# Editing a helical minibinder against a CRM domain

A surface that mixes greasy side chains, exposed backbone and positive charge poses an awkward problem: a binder must cover the nonpolar parts without stranding polar groups that water would otherwise satisfy. The site here, on a CRM domain-containing protein from Mycoplasmatota, was such a surface, and the binder was a 63-residue minibinder with two helices. The structures were predicted, and every verdict on binding came from computation rather than measurement.

Target sequence: MNFTGKQKAKLRSLANERPIMFQVGQNGLTSIVIKNILDNLHKYEVGRITVLKTCPDSFEDIISKLTENGIYVIYKIGKVLLLYKENKELKNRIKLT

Starting binder: SSEEDEAELAALEAEYRRLLAELAEADDNADTPEGLKLVDELEQKANAVGAKIIDVRYRLDNQ

The two are predicted to dock like this:
């Protein structure tokens, strides 16, 4: 799924309305962390995570693992990743079209 | 009640802001085993509070 600049701007605006949902630190992007991220995206479709300096995983590895789980990484700004995963079953889905 | 949930959310968000500020500073300065341990402790606390915030907000949003 390809995102236009307008779609990315909408996702960024929505994500900024809530606090960062998770910090990825010294233990890296474990299966438990991925499950927690997926649970949050199931509720709100969009959110931000911080990859701490102490995290041993590279941003490339983290993005690869997130992509393998059907999570789109919309932005990287510094240590912060903006994440998106559509949930078509939500009553108040984010409308990108 | 929704008043109790809104008060809980406000308190959790205030605590979260403090934890994230402390975590960012500790993360930037983590050069020793003690510093790394502090980052790990703050990370765990922040993620626990963040999870509670999501749960309370979802409850409020879906009443």

Each mutant was built from the best design so far, the incumbent, and compared with it. All edits were in the binder.

1. Ile53 to Met and Asp55 to Pro, both in the second helix, scored about level with the incumbent, which stayed. Position 53 lost a marginal touch on target Pro19, and position 55 its salt bridge to target Lys43. Binder Ile54 gained packing on target Phe22 and Lys43, perhaps compensating.

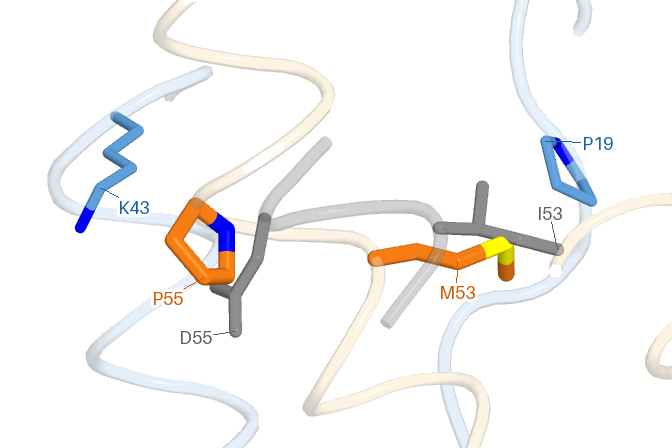
Asp55 to Pro and Ile53 to Met near target Pro19 and Lys43, with old side chains gray, new ones orange and target residues blue. The close-ups each come from a single predicted structure, whose polar contacts are dashed; the text goes by what most predictions agree on, which may be fewer bonds.

2. Asp27 to Tyr in the first helix, with Asn47 to Leu and Arg57 to Gln in the second, scored far below the incumbent. No reliable pose emerged. Asp27 had hydrogen-bonded to target Lys53 and Thr54 and paired with target Lys79, while Asn47 had bonded to the backbone of target Gln23. Tyrosine lacks the charge, and leucine's side chain cannot hydrogen-bond.

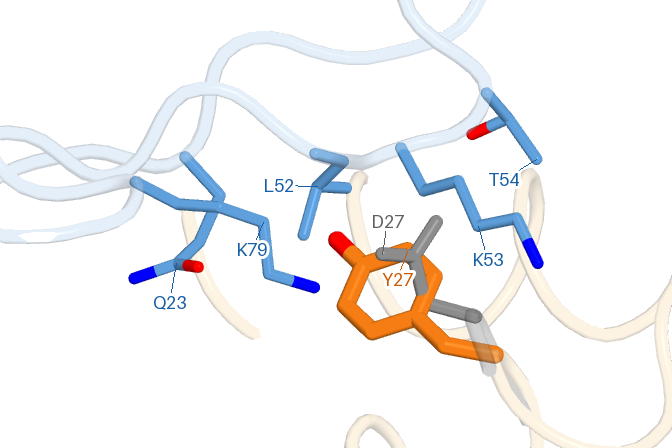
Asp27 to Tyr, laid onto the earlier pose, beside target Lys53, Thr54 and Lys79.

3. Tyr16 to Phe in the first helix and Tyr58 to Arg in the second were computed to be strongly unfavorable. Phe16 gave up a hydrogen bond to the backbone of target Ile20 but packed across target Pro19, Ile20 and Met21. Tyr58 had rested on target Lys43 and Tyr44; arginine only grazed the lysine, a like charge, and neighboring polar contacts disappeared.

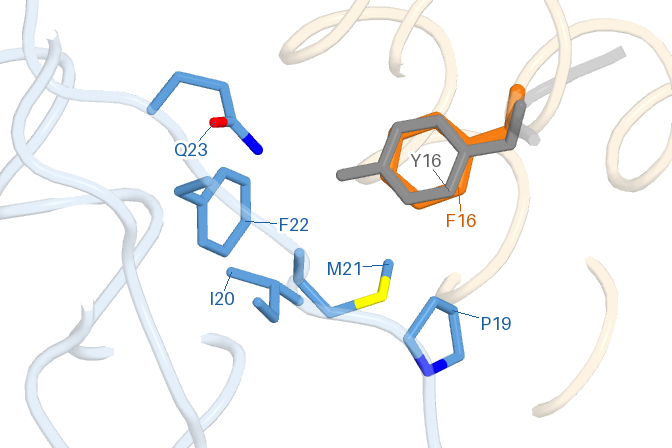
Tyr16 to Phe beside target Pro19, Ile20 and Met21.

4. Leu23 to Tyr, Val39 to His and Ile54 to Tyr, spread over both helices, fell far below the incumbent. The originals had packed against target Gln23 and Leu52, Thr54, and Asn40, respectively. The mutant had no dependable pose, possibly because bulky rings crowded these spots.

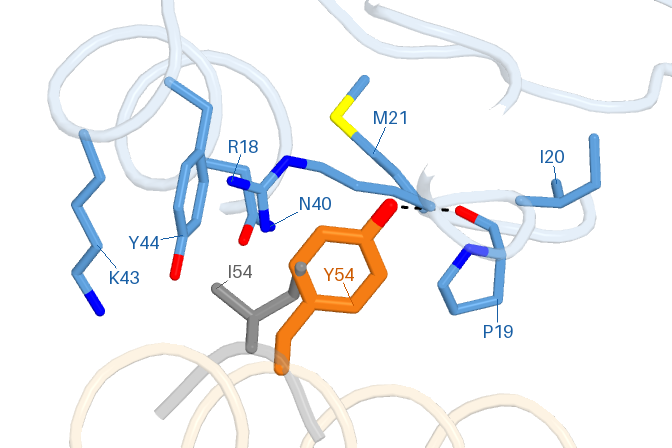
Ile54 to Tyr near target Met21, Asn40, Lys43 and Tyr44.

5. Asp27 to Glu, with Asp61 to Ser near the binder's C-terminus, was computed to be unfavorable. Glutamate kept the salt bridge to target Lys79 but lost the hydrogen bonds to target Thr54, suggesting that length mattered as well as charge. The shorter Ser61 no longer bonded to target Tyr44.

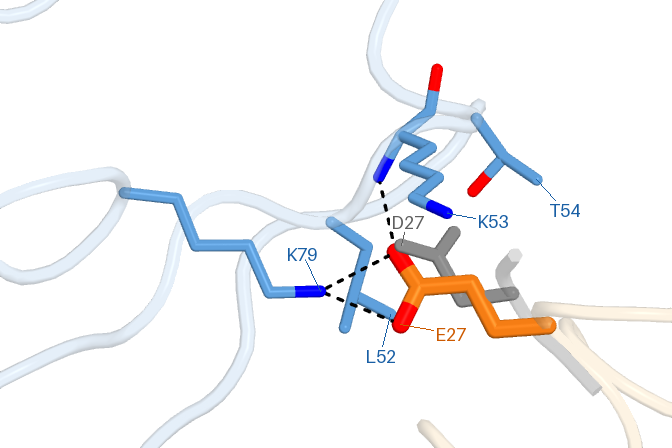
Asp27 to Glu beside target Lys53, Thr54 and Lys79.

6. Combining Asp27 to Glu, Tyr58 to Arg and Asp61 to Ala gave a mutant that scored far below the incumbent. Its placement was uncertain. Tyr58 and Asp61 had both held target Tyr44, so removing the ring and the carboxylate together may have loosened that end of the interface.

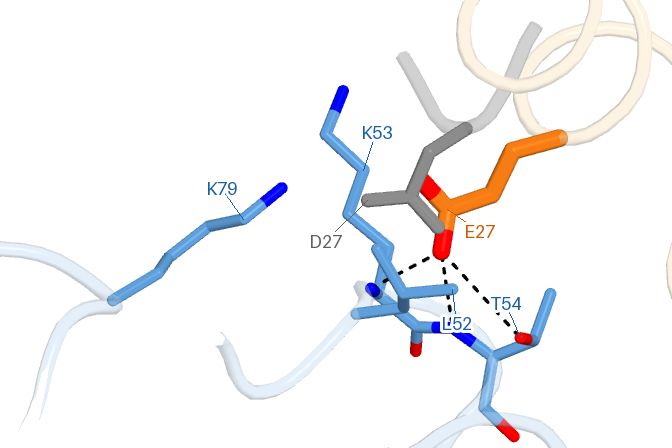
Asp27 to Glu with target Leu52, Lys53, Thr54 and Lys79.

7. Asn47 to Asp and Tyr58 to Leu were computed to be highly unfavorable, leaving no trustworthy pose. Aspartate matches asparagine's shape but cannot donate a hydrogen bond, which the backbone of target Gln23 may have required. Leucine offered target Lys43 and Tyr44 no aromatic face.

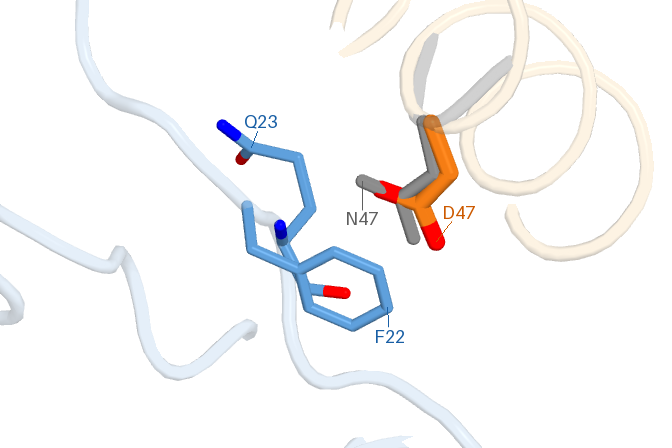
Asn47 to Asp, laid onto the earlier pose, beside target Phe22 and Gln23.

8. Ala30 to Arg, in the loop between the helices, and Ile53 to Leu scored below the incumbent. Leu53 packed on target Pro19, and Arg30 on target Lys53 and Thr54. That put positive charges close together, and binder Asp27 and Leu36 each lost a contact with target Thr54, so extra packing apparently came at a price.

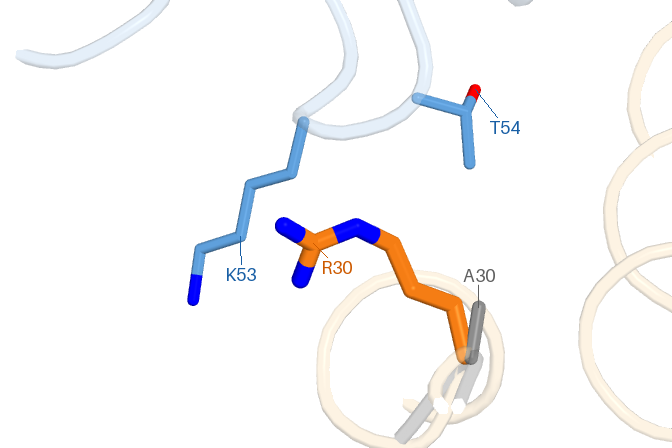
Ala30 to Arg beside target Lys53 and Thr54.

9. With Leu23 to Gln, Asp27 to Tyr and Asn47 to Ile, the design scored far below the incumbent. No pose could be trusted. The edits plausibly mismatched the surface in both directions, placing a polar group where leucine had covered target Leu52 and greasier groups where the target's backbone had found hydrogen-bond partners.

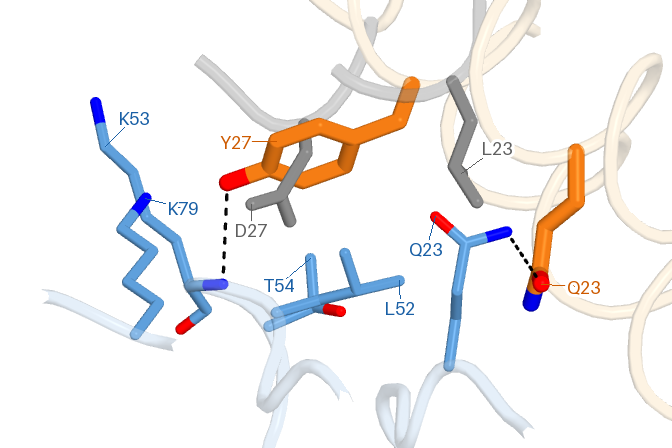
Asp27 to Tyr and Leu23 to Gln near target Gln23, Leu52, Lys53 and Thr54.

10. Leu20 to Phe in the first helix and Glu43 to Lys in the second were computed to be unfavorable. Phe20 kept contact with target Gln23 and added target Ile20. Lys43 still packed on target Leu52 but lost glutamate's hydrogen bond to the backbone of target Gly25, and its charge may have suited this lysine-rich target poorly.

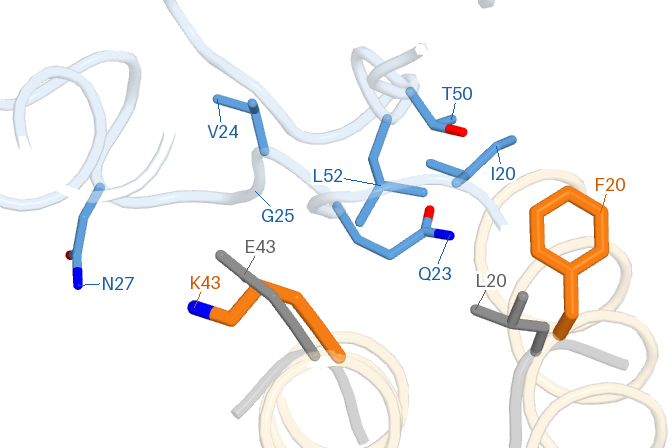
Glu43 to Lys and Leu20 to Phe near target Ile20, Gln23, Gly25 and Leu52.

11. Asn47 to His and Arg57 to Lys landed far below the incumbent, without a settled pose. Histidine can hydrogen-bond, but its ring may not have fit beside target Phe22 and Gln23. Lysine kept the charge but not the flat guanidinium of Arg57, a residue that had packed on target Arg18 and Tyr44.

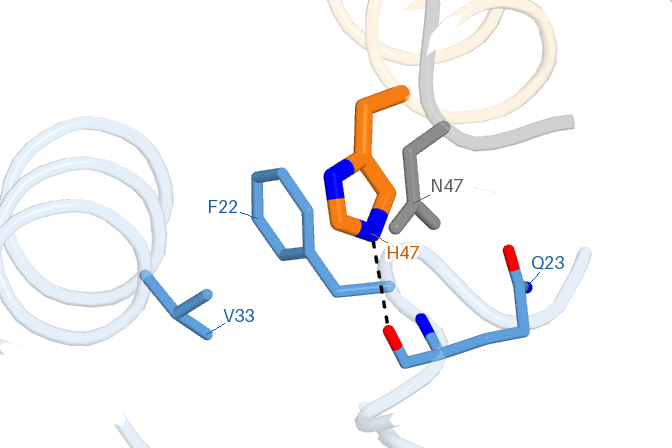
Asn47 to His near target Phe22, Gln23 and Val33.

12. Tyr16 to His, Asn47 to Ser and Asp61 to Leu were together computed to be very unfavorable. The binder could not be placed reliably. Histidine offered target Pro19 a smaller, more polar ring, serine may have fallen short of target Gln23, and leucine could not hydrogen-bond to target Tyr44.

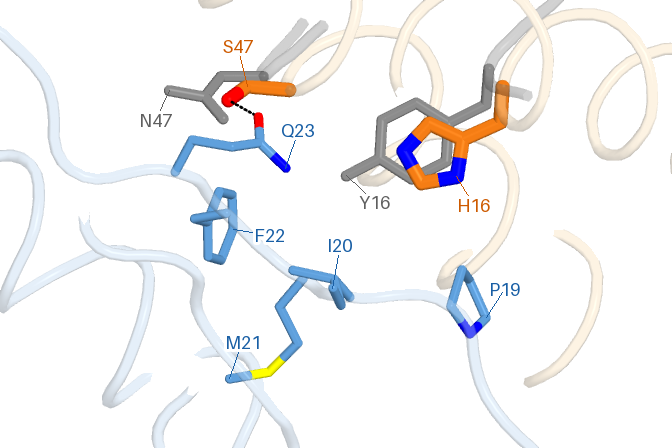
Tyr16 to His and Asn47 to Ser along target Pro19 through Gln23.

13. Tyr16 to Phe and Glu25 to Val, both in the first helix, scored above the incumbent and were carried forward. Phe16 again traded its hydrogen bond for packing on target Pro19, Ile20 and Met21, a nonpolar patch suited to a plain ring. Binder Asp40 gained a hydrogen bond to target Asn27. Position 25 made no steady contact before or after, so contacts did not explain any part it played. The result pointed toward Tyr58 to Arg as the trouble in mutant 3.

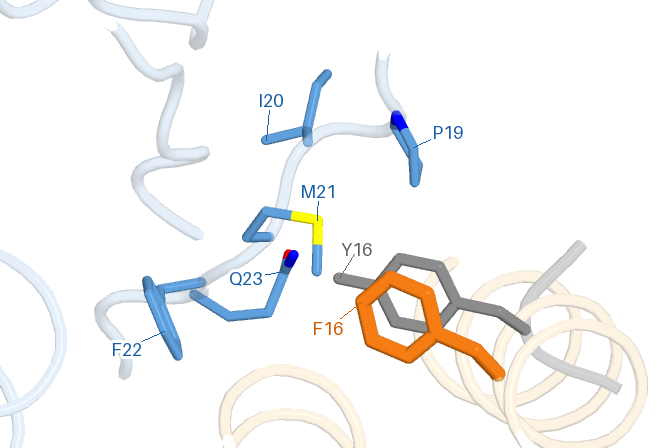
Tyr16 to Phe against target Pro19, Ile20 and Met21.

14. Leu20 to Arg, Leu23 to Arg and Asp61 to Met scored far below the new incumbent and yielded no convincing pose. Both leucines had packed on target Gln23, and Leu23 also on target Leu52, where charged side chains would probably be costly to bury. Methionine removed the carboxylate that had bonded to target Tyr44.

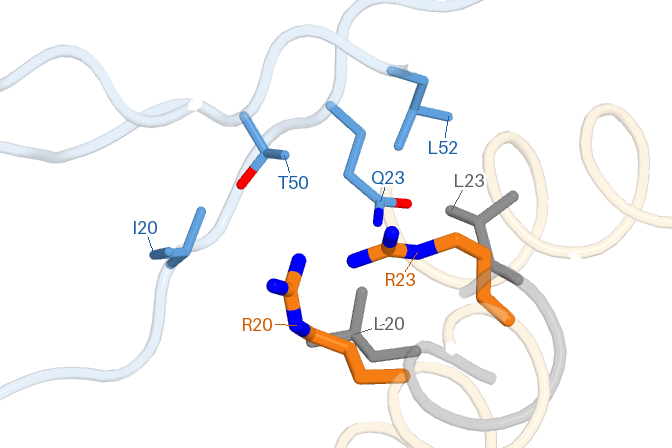
Leu20 to Arg and Leu23 to Arg near target Ile20, Gln23 and Leu52.

15. Leu23 to Ala and Arg57 to Asn were computed to be sharply unfavorable, with no dependable pose. Asparagine removed a like charge near target Arg18, but both edits shortened side chains, probably sacrificing packing on target Gln23 and Leu52 at one end and Arg18 and Tyr44 at the other.

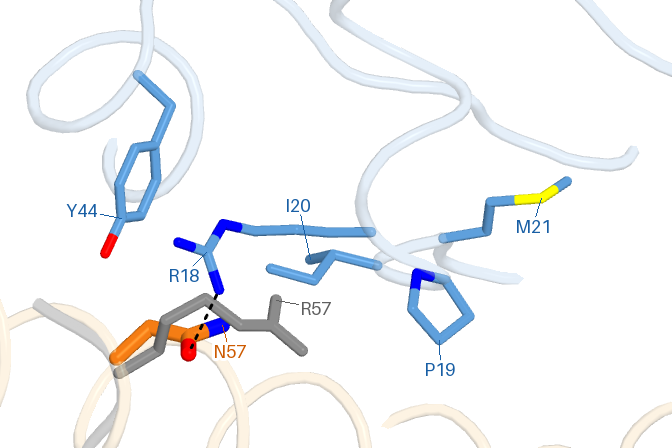
Arg57 to Asn near target Arg18 and Tyr44.

16. Val39 to Ala, Glu43 to Gln and Ile54 to Val, all in the second helix, scored above the incumbent and were kept. Gln43 hydrogen-bonded to the backbone of target Gln23 instead of Gly25 and packed on both, plus Leu52; an amide can donate as well as accept, which may have suited this exposed backbone. Ala39 left target Thr54, and Val54 kept target Met21 and Asn40 but released Phe22. Binder Asp27 exchanged its bridge to target Lys79 for packing on Thr54. No edit could be credited alone.

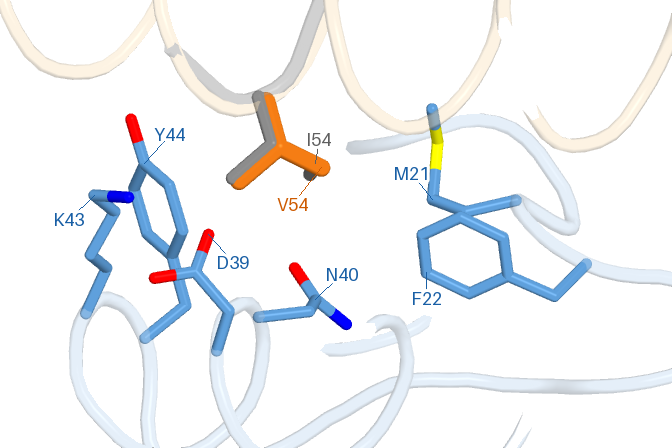
Ile54 to Val near target Met21, Phe22 and Asn40.

Mutant 16 was the best design, scoring far above the start with a confidently predicted interface. It carried Phe16, Val25, Ala39, Gln43 and Val54.

Final binder: SSEEDEAELAALEAEFRRLLAELAVADDNADTPEGLKLADELQQKANAVGAKIVDVRYRLDNQ

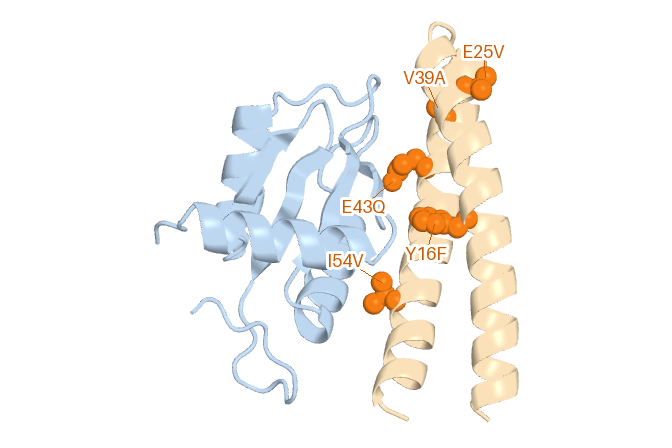
The final complex, with the target pale blue, the binder pale orange and side chains that differ from the start as orange spheres.

Because edits came in groups, preferences at single positions remained inferences. The predictions favored a nonpolar ring at binder position 16 over target Pro19 to Met21, leucines at 20 and 23 against target Gln23 and Leu52, and compact side chains at 39 and 54. For the target's exposed backbone, they favored the short Asp27 at target Lys53 and Thr54, and the amides Gln43 and Asn47 at target Gln23. Around target Tyr44, they favored keeping binder Arg57, Tyr58 and Asp61.

The predictions disfavored new positive charges along the interface, bulky rings at binder positions 23, 39 and 54, and every mutant that replaced the binder's Leu23, Asp27, Asn47, Arg57, Tyr58 or Asp61, even with a close chemical relative.